The target is the small subunit of exodeoxyribonuclease 7 from Clostridiaceae, or possibly one domain of it. The binding site spans its N-terminal tail and neighboring helices, and the binder is an antibody Fv.

Target sequence: MNLKLQSNDSFEVAIKKLEEIVMLLDEGKLTLDETLTLYEEGIRIYRYCNRKLDNAEQKISLMMNENKVPFDFAESDDFKGE

Starting design: VH: QVQLQESGAEVMKPGASVKISCKATGYTFTDDDTEWVKQRPGHGLEWIGEIDPEDGNAYYNEKFKGKATFTADTSSNTAYMQLSSLTSEDSAVYYCARGYMAYDYWGQGTTLTVSS VL: DIELTQSPATLSVTPGDSVSLSCRASQSVINLLHWYQQKSHESPRLLIKYASTLESGIPSRFSGSGSGTDFTLSINSVETEDFGMYFCQQNYLGTQTFGGGTKLEIK

In silico complex, binder last:
Amino acid sequence: MNLKLQSNDSFEVAIKKLEEIVMLLDEGKLTLDETLTLYEEGIRIYRYCNRKLDNAEQKISLMMNENKVPFDFAESDDFKGE
Amino acid sequence: QVQLQESGAEVMKPGASVKISCKATGYTFTDDDTEWVKQRPGHGLEWIGEIDPEDGNAYYNEKFKGKATFTADTSSNTAYMQLSSLTSEDSAVYYCARGYMAYDYWGQGTTLTVSS
Amino acid sequence: DIELTQSPATLSVTPGDSVSLSCRASQSVINLLHWYQQKSHESPRLLIKYASTLESGIPSRFSGSGSGTDFTLSINSVETEDFGMYFCQQNYLGTQTFGGGTKLEIK
């Protein structure tokens, strides 16, 4: 494995790469050029991971909408004796 | 007691295909990529590529695209490399290896000889 | 691709000598540089990971140093079991590559 984001990396693989990059940045022994290169790759991976999470959230919302019971039609506390 | 056991030596004719196996024991096969490495005398070690056994995604050194094809069978904890259209340039020892970044375990190597 | 250039190609030494093996990268690999030993008719064995971290089970006479482009494997007081080939490997960004190797042989 290397640190470069691949277009078909799973979320779990991408997170492992991001964690390694963060660890390298935190160690504080990098030149400016090395820091910028890793930071750019880290941002690329971070955005990728966020897209994966957003896509997962959208899938869950669609599944929930297909199975939702309309909450707006729930009984009101105003109604008595029914 | 991590172990990578490769299939035995092969003698093949030019133009044929071969499939080398790498059976993993002593670790969770899907936790690490399986790496493939070529070694020829005078050419040192060349990274061929890797496969993630969990999702089956393979990544190849550009030099070996079209030559090597990786697969993995999680039911048998075995990775495979197929080499196609063999030439004498493919005569080498082939290793599988595992590890996160550094390769901490290697197979014993599979010697491939391609001759007329 | 990142080229790794190992020097010298061959070191001839007497047991008890201390040696240093060089690996130079064509561009920075930070500390993503690993060292392997390969004895005749054996598979490679990991010695040093991340430039300087000694792998479990490797004798303390082995050490690694360097970062960026220049890396060194040091063996203090070479033992007869240490003769063989030594390779560096990088897996920073892009295609993983190995150095050409240094042969450590008995004088």

Every structure and binding outcome here is computed rather than measured. H: and L: mark the antibody's heavy and light chains, each numbered sequentially; residues without a prefix are the target's. Each mutant is compared with the template, the best design so far.

## Mutant 1

Problem: What affinity change is expected with tyrosine in place of H:Asp52?

Solution: A predicted increase. The aspartate only grazes Val13, whereas tyrosine rests against it, and a ring probably suits that nonpolar side chain better. Hydrogen bonds also appear from H:Asp31's backbone to Lys16 and from L:Tyr50 to Glu20. This becomes the template.

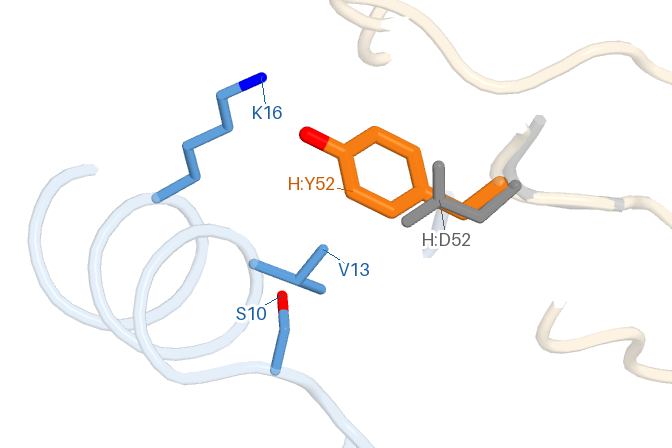
Tyrosine (orange) in place of H:Asp52 (gray), with target residues Ser10, Val13 and Lys16 (blue). Each close-up shows one of several predicted models, with close polar atoms joined by dashes; the description keeps to bonds found in a majority of the models.

## Mutant 2

Problem: Do asparagine in place of H:Asp55 and serine in place of L:Gly94 damage the interface?

Solution: No, binding is predicted to benefit. Both positions behave as before, the first skimming Ser10 and the second bonding to Asn2 through its backbone. Nearby, L:Asn91 and L:Gln96 gain contacts with Asn2, and L:Leu93 shifts from Lys4 to Glu41. Neither mutation can be credited alone, and both carry forward.

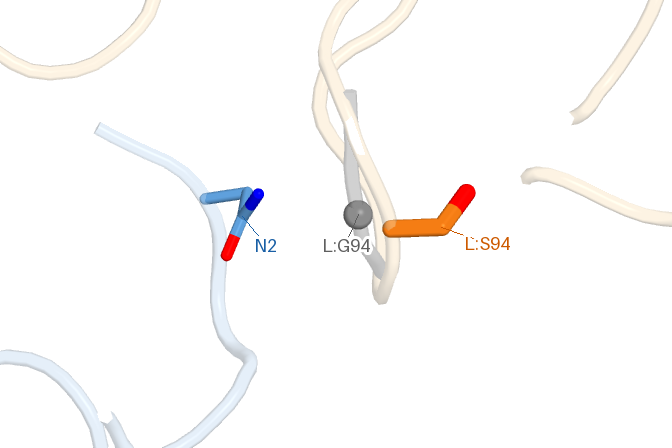
Serine in place of L:Gly94, beside Asn2.

## Mutant 3

Problem: With glutamate in place of H:Asp33 and glycine in place of L:Ser94, is binding kept, gained or lost?

Solution: It is expected to be kept. The longer glutamate reaches Met1 and forms a salt bridge with Lys16, while glycine preserves the backbone bond to Asn2. The added contacts bring no net advantage, so the template stays.

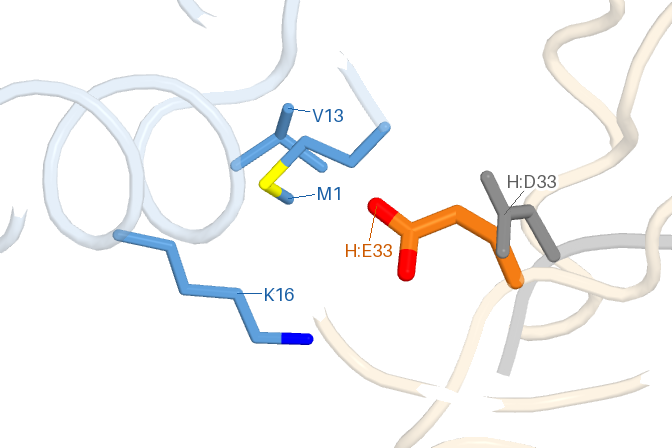
Glutamate in place of H:Asp33, with Met1, Val13 and Lys16.

## Mutant 4

Problem: Should aspartates in place of both L:Leu93 and L:Ser94 be avoided?

Solution: Yes, predicted binding drops sharply, and no reliable pose emerges. In the template, L:Leu93 lies against Leu3 and Glu41. The aspartates plausibly sacrifice nonpolar contact while bringing negative charge near that glutamate.

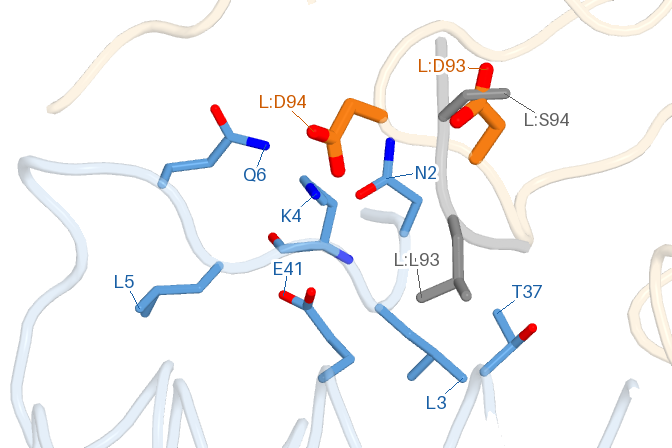
Aspartates in place of L:Leu93 and L:Ser94, overlaid on the template's pose near Asn2, Leu3 and Glu41.

## Mutant 5

Problem: Does the antibody attach better with glycine in place of L:Ser28 and valine in place of L:Leu93?

Solution: No, it is predicted to attach far less well, and its placement is uncertain. Glycine lacks the hydroxyl that serine can offer its hydrogen-bond partner Glu34, and valine may fall short of Leu3 and Glu41. Either loss could contribute.

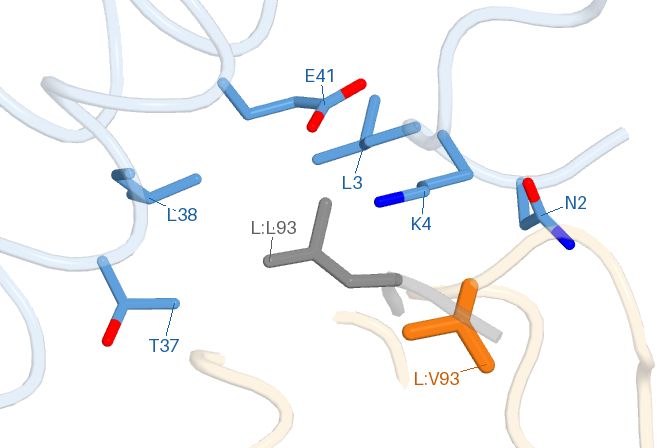
Valine in place of L:Leu93, overlaid on the template's pose near Leu3 and Glu41.

## Mutant 6

Problem: Better, worse or tie: lysine in place of H:Glu50 with serine in place of L:Asn91?

Solution: Far worse, by prediction, with no dependable pose. Both original residues hydrogen-bond to Met1's backbone. Reversing one's charge and shortening the other probably disrupts the polar pocket around the target's N-terminus.

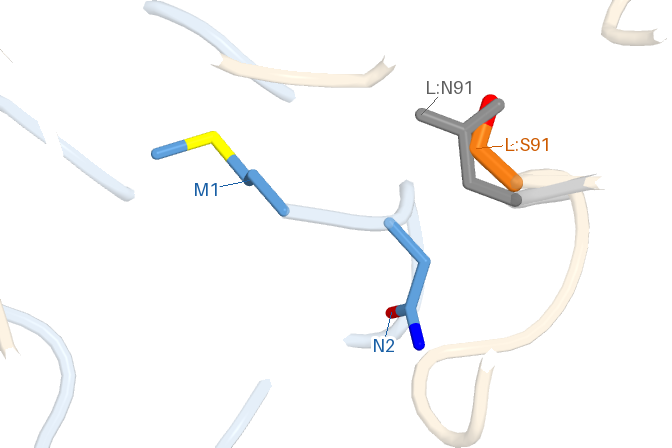
Serine in place of L:Asn91, overlaid on the template's pose beside Met1 and Asn2.

## Mutant 7

Problem: How is affinity expected to change with methionine in place of L:Leu32 and tryptophan in place of L:Tyr92?

Solution: A large decrease is predicted. Both template residues touch Leu3, and the tyrosine also meets Leu38. The replacements are hydrophobic too, which suggests that shape matters here, though there is no trustworthy pose to confirm it.

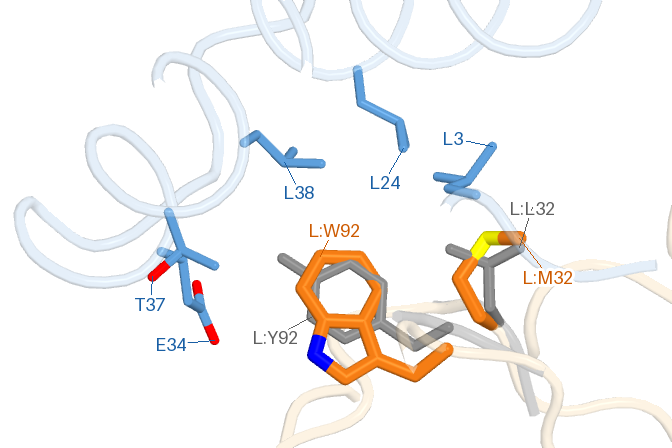
Tryptophan in place of L:Tyr92 and methionine in place of L:Leu32, with Leu3, Leu24 and Leu38.

## Mutant 8

Problem: Does valine in place of L:Leu93, on its own, harm the interface?

Solution: Yes, modelled binding suffers greatly. Leucine reaches Leu3 and Glu41, but valine merely brushes Asn2 and Lys4, and L:Gln96 loses its bond to Asn2. Valine is shorter and branches closer to the backbone, so it apparently cannot fill the same space.

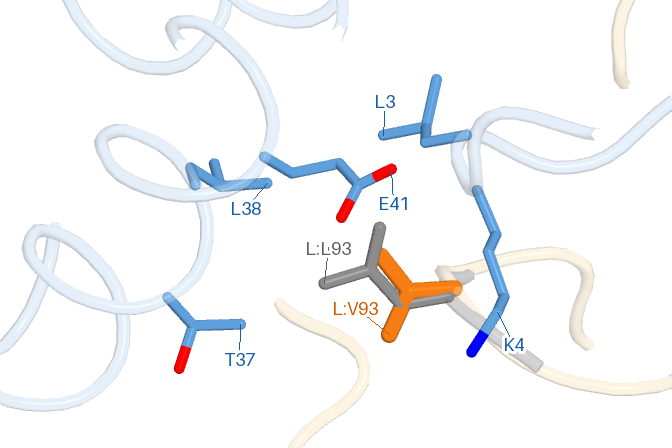
Valine in place of L:Leu93, with Leu3, Lys4 and Glu41.

## Mutant 9

Problem: Is binding kept, gained or lost with lysine in place of H:Tyr52 and histidine in place of L:Tyr92?

Solution: A large loss is expected. Lysine still touches Val13 but gives up Met1. Histidine keeps the backbone bond to Leu3 yet no longer nestles against Leu3 or Leu38, suggesting that this bond cannot make up for lost nonpolar contact.

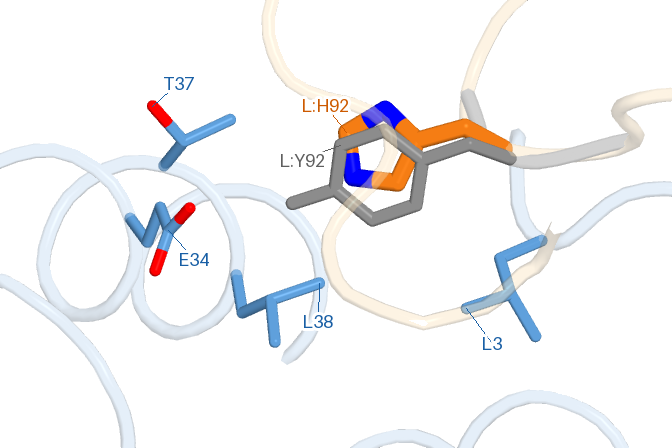
Histidine in place of L:Tyr92, with Leu3 and Leu38.

## Mutant 10

Problem: Is methionine in place of H:Asn57 with asparagine in place of L:Tyr92 a pairing to avoid?

Solution: Yes, computed binding falls steeply, leaving no credible pose. Methionine is poorly suited to replace the hydrogen bond to Asn8's backbone, and a small, polar asparagine probably cannot cover Leu3 and Leu38 as tyrosine does.

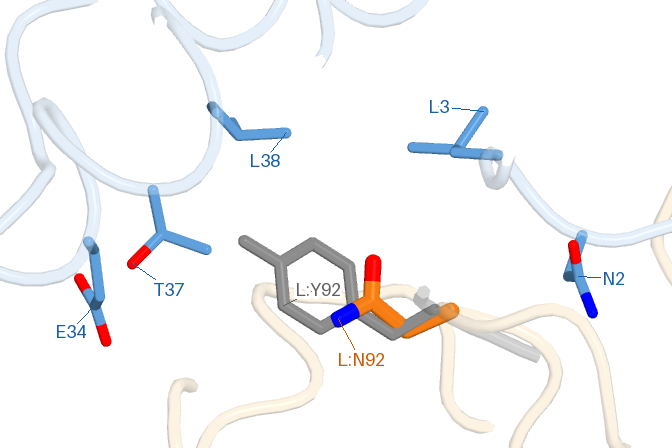
Asparagine in place of L:Tyr92, overlaid on the template's pose near Leu3 and Leu38.

## Mutant 11

Problem: Does tyrosine in place of L:Leu32 make the antibody attach better?

Solution: No, predicted attachment is about as before. Tyrosine keeps Leu3, adds Leu24 and hydrogen-bonds to Glu20. Losses elsewhere, including H:Tyr52 against Val13 and L:Leu93 against Glu41, may offset those gains. The template is unchanged.

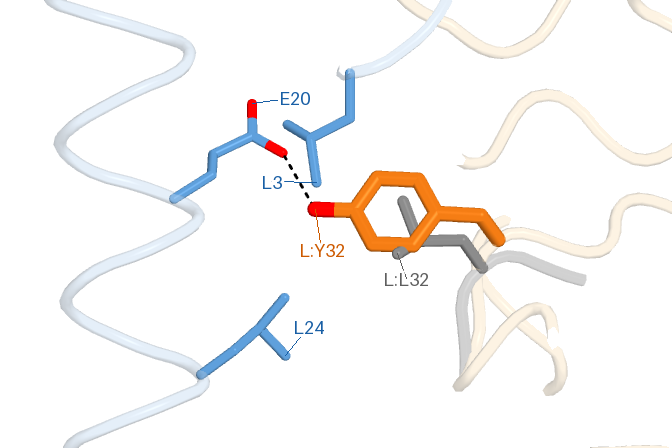
Tyrosine in place of L:Leu32, with Leu3, Glu20 and Leu24.

## Mutant 12

Problem: Better, worse or tie: tryptophan in place of H:Asp33 with tyrosine in place of H:Met101?

Solution: A predicted tie. Tryptophan spreads over Met1, Val13 and Lys16, where aspartate hardly reaches Met1. Tyrosine retains Leu3 and trades Asn2 for Met1 and Glu20, while H:Tyr100 loses its bond to Lys16's backbone. There seems to be room for both rings, but neither carries forward.

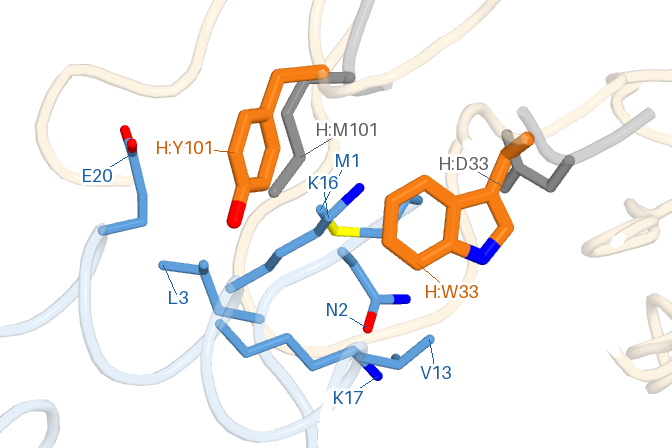
Tyrosine in place of H:Met101 and tryptophan in place of H:Asp33, with Met1, Leu3, Val13, Lys16 and Glu20.

## Mutant 13

Problem: What happens to expected affinity with glutamate in place of L:Asn91 and methionine in place of L:Leu93?

Solution: It is predicted to decrease. Methionine preserves leucine's contacts with Leu3 and Glu41, and glutamate still bonds to Met1's backbone. However, Asn2 loses both its contact with light-chain position 91 and its bond to L:Gln96, which may explain the decline.

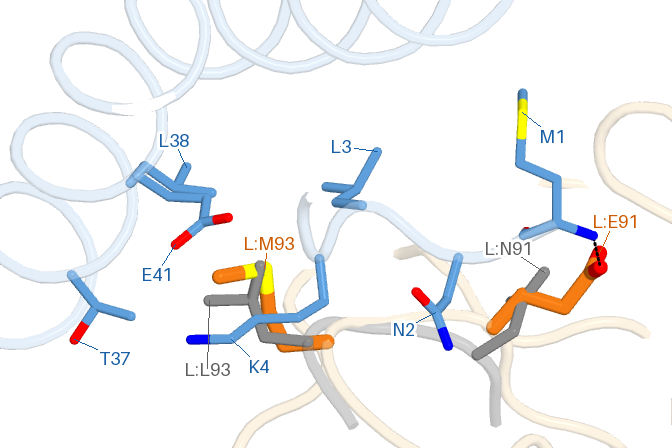
Methionine in place of L:Leu93 and glutamate in place of L:Asn91, with Met1, Asn2, Leu3 and Glu41.

## Mutant 14

Problem: Do glutamate in place of H:Asp104 and valine in place of L:Ile30 damage the interface?

Solution: No, modelled binding improves. Neither acid makes lasting contact with the target, and valine keeps Leu30 and Glu34 while releasing Leu24. H:Tyr100 switches its hydrogen bond from Lys16's backbone to Glu20. These contacts do not clearly explain the gain. Both mutations join the template.

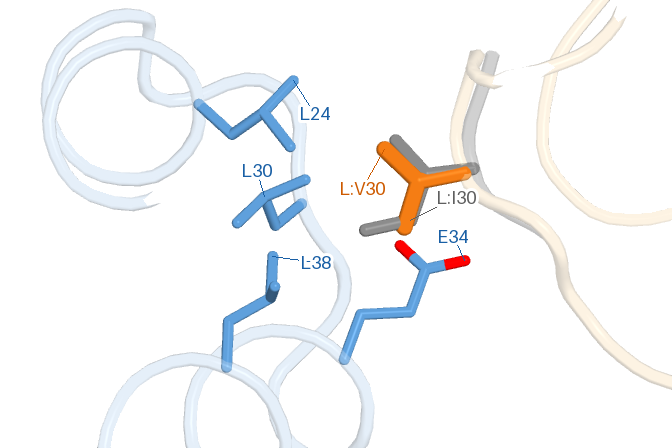
Valine in place of L:Ile30, with the target's Leu24, Leu30 and Glu34.

## Mutant 15

Problem: Does the antibody keep, gain or lose binding with tryptophan in place of H:Tyr59?

Solution: It is expected to lose binding. The larger ring keeps Gln6 and adds Asn8, but hydrogen bonds from H:Asp33 to Met1's backbone and from L:Gln96 to Asn2 disappear. The extra bulk may unsettle the tip of the tail.

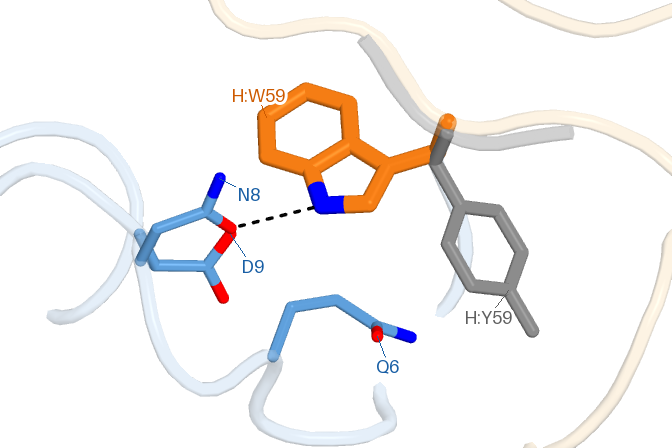
Tryptophan in place of H:Tyr59, with Gln6, Asn8 and Asp9.

## Mutant 16

Problem: Should alanine in place of H:Asn57 with leucine in place of H:Tyr100 be avoided?

Solution: Not necessarily; the prediction is neutral. Alanine touches Asn8 instead of hydrogen-bonding to it. Leucine only skims Met1 and Lys16, giving up tyrosine's hold on Lys16 and Glu20. The contacts leave it unclear why this costs so little. The template stays.

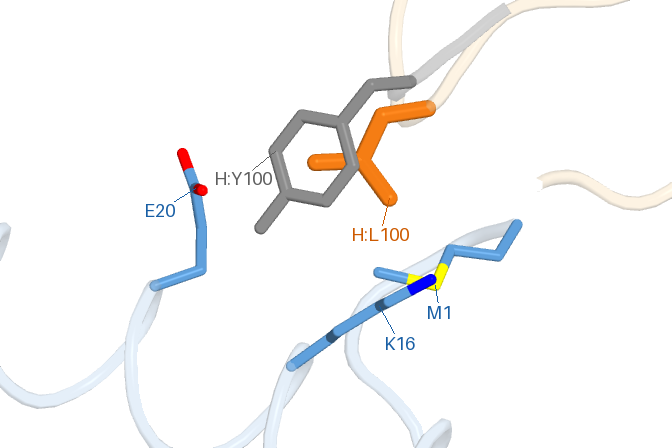
Leucine in place of H:Tyr100, with Met1, Lys16 and Glu20.

## Mutant 17

Problem: Does the antibody attach better with arginine in place of L:Tyr92?

Solution: No, it is predicted to attach far less well, with no convincing pose. Tyrosine pairs backbones with Leu3 and leans on Leu38. A flexible, charged side chain is probably a poor substitute against that nonpolar surface.

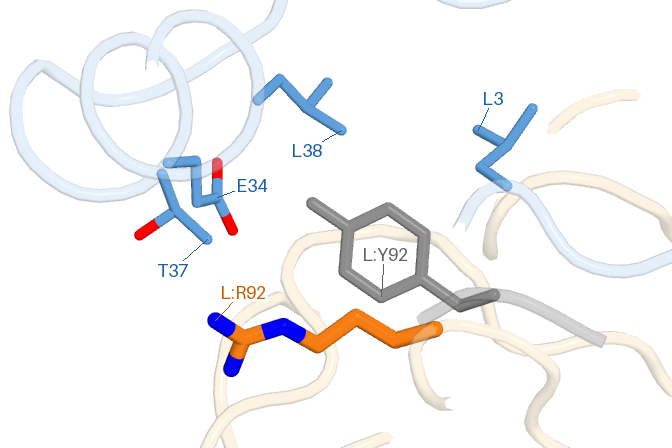
Arginine in place of L:Tyr92, with Leu3, Glu34 and Leu38.

## Mutant 18

Problem: Better, worse or tie: asparagine in place of H:Tyr52 with proline in place of L:Thr95?

Solution: Far worse in the model. Asparagine scarcely reaches Val13, much like the starting aspartate. Proline loses threonine's faint contact with Asn2 and may reshape its loop. Hydrogen bonds from H:Asp33 to Met1 and from H:Asn57 to Asn8 vanish, and new light-chain contacts apparently do not compensate.

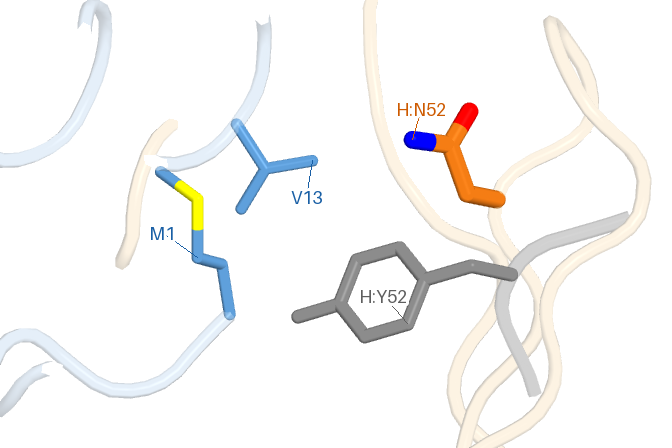
Asparagine in place of H:Tyr52, with Met1 and Val13.

## What this target wants

The best design is mutant 14, predicted to bind far better than the start, with a confidently modelled interface. It carries H:Tyr52, H:Asn55, H:Glu104, L:Val30 and L:Ser94.

Final design: VH: QVQLQESGAEVMKPGASVKISCKATGYTFTDDDTEWVKQRPGHGLEWIGEIYPENGNAYYNEKFKGKATFTADTSSNTAYMQLSSLTSEDSAVYYCARGYMAYEYWGQGTTLTVSS VL: DIELTQSPATLSVTPGDSVSLSCRASQSVVNLLHWYQQKSHESPRLLIKYASTLESGIPSRFSGSGSGTDFTLSINSVETEDFGMYFCQQNYLSTQTFGGGTKLEIK

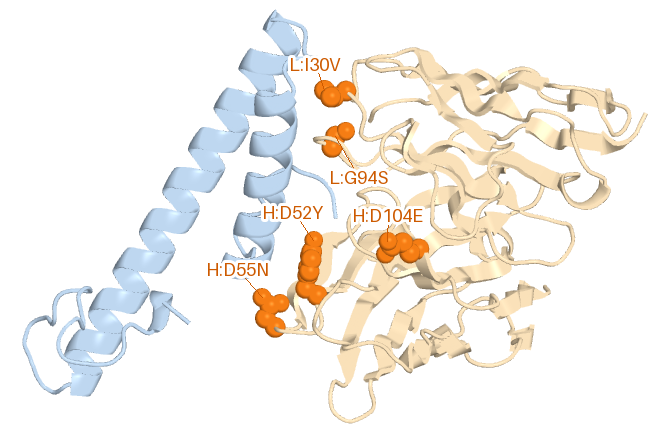
The final complex, with the target pale blue, the antibody pale orange and the side chains that differ from the start as orange spheres.

The predictions favor a polar pocket for the tip of the target's tail. H:Asp33, H:Glu35, H:Glu50 and L:Asn91 hydrogen-bond to Met1's backbone, while L:Gln96 and the backbone of L:Ser94 hold Asn2.

Around that pocket, they favor well-fitted nonpolar contact: tyrosine at H:52 against Val13, tyrosine at L:92 against Leu38, and leucine at L:93 reaching Leu3 and Glu41. Positions H:33, H:100, H:101 and L:32 appear more tolerant, although the alternatives tried bring no net gain.

They argue against valine at L:93, arginine at L:92 and tryptophan at H:59, each of which lowers predicted binding on its own. Paired mutations also suggest caution with other replacements for L:Tyr92, acids at L:93 and L:94, and charge reversal at H:50. Preserving the fit around Met1, Asn2 and Leu3 seems to matter more than adding contacts.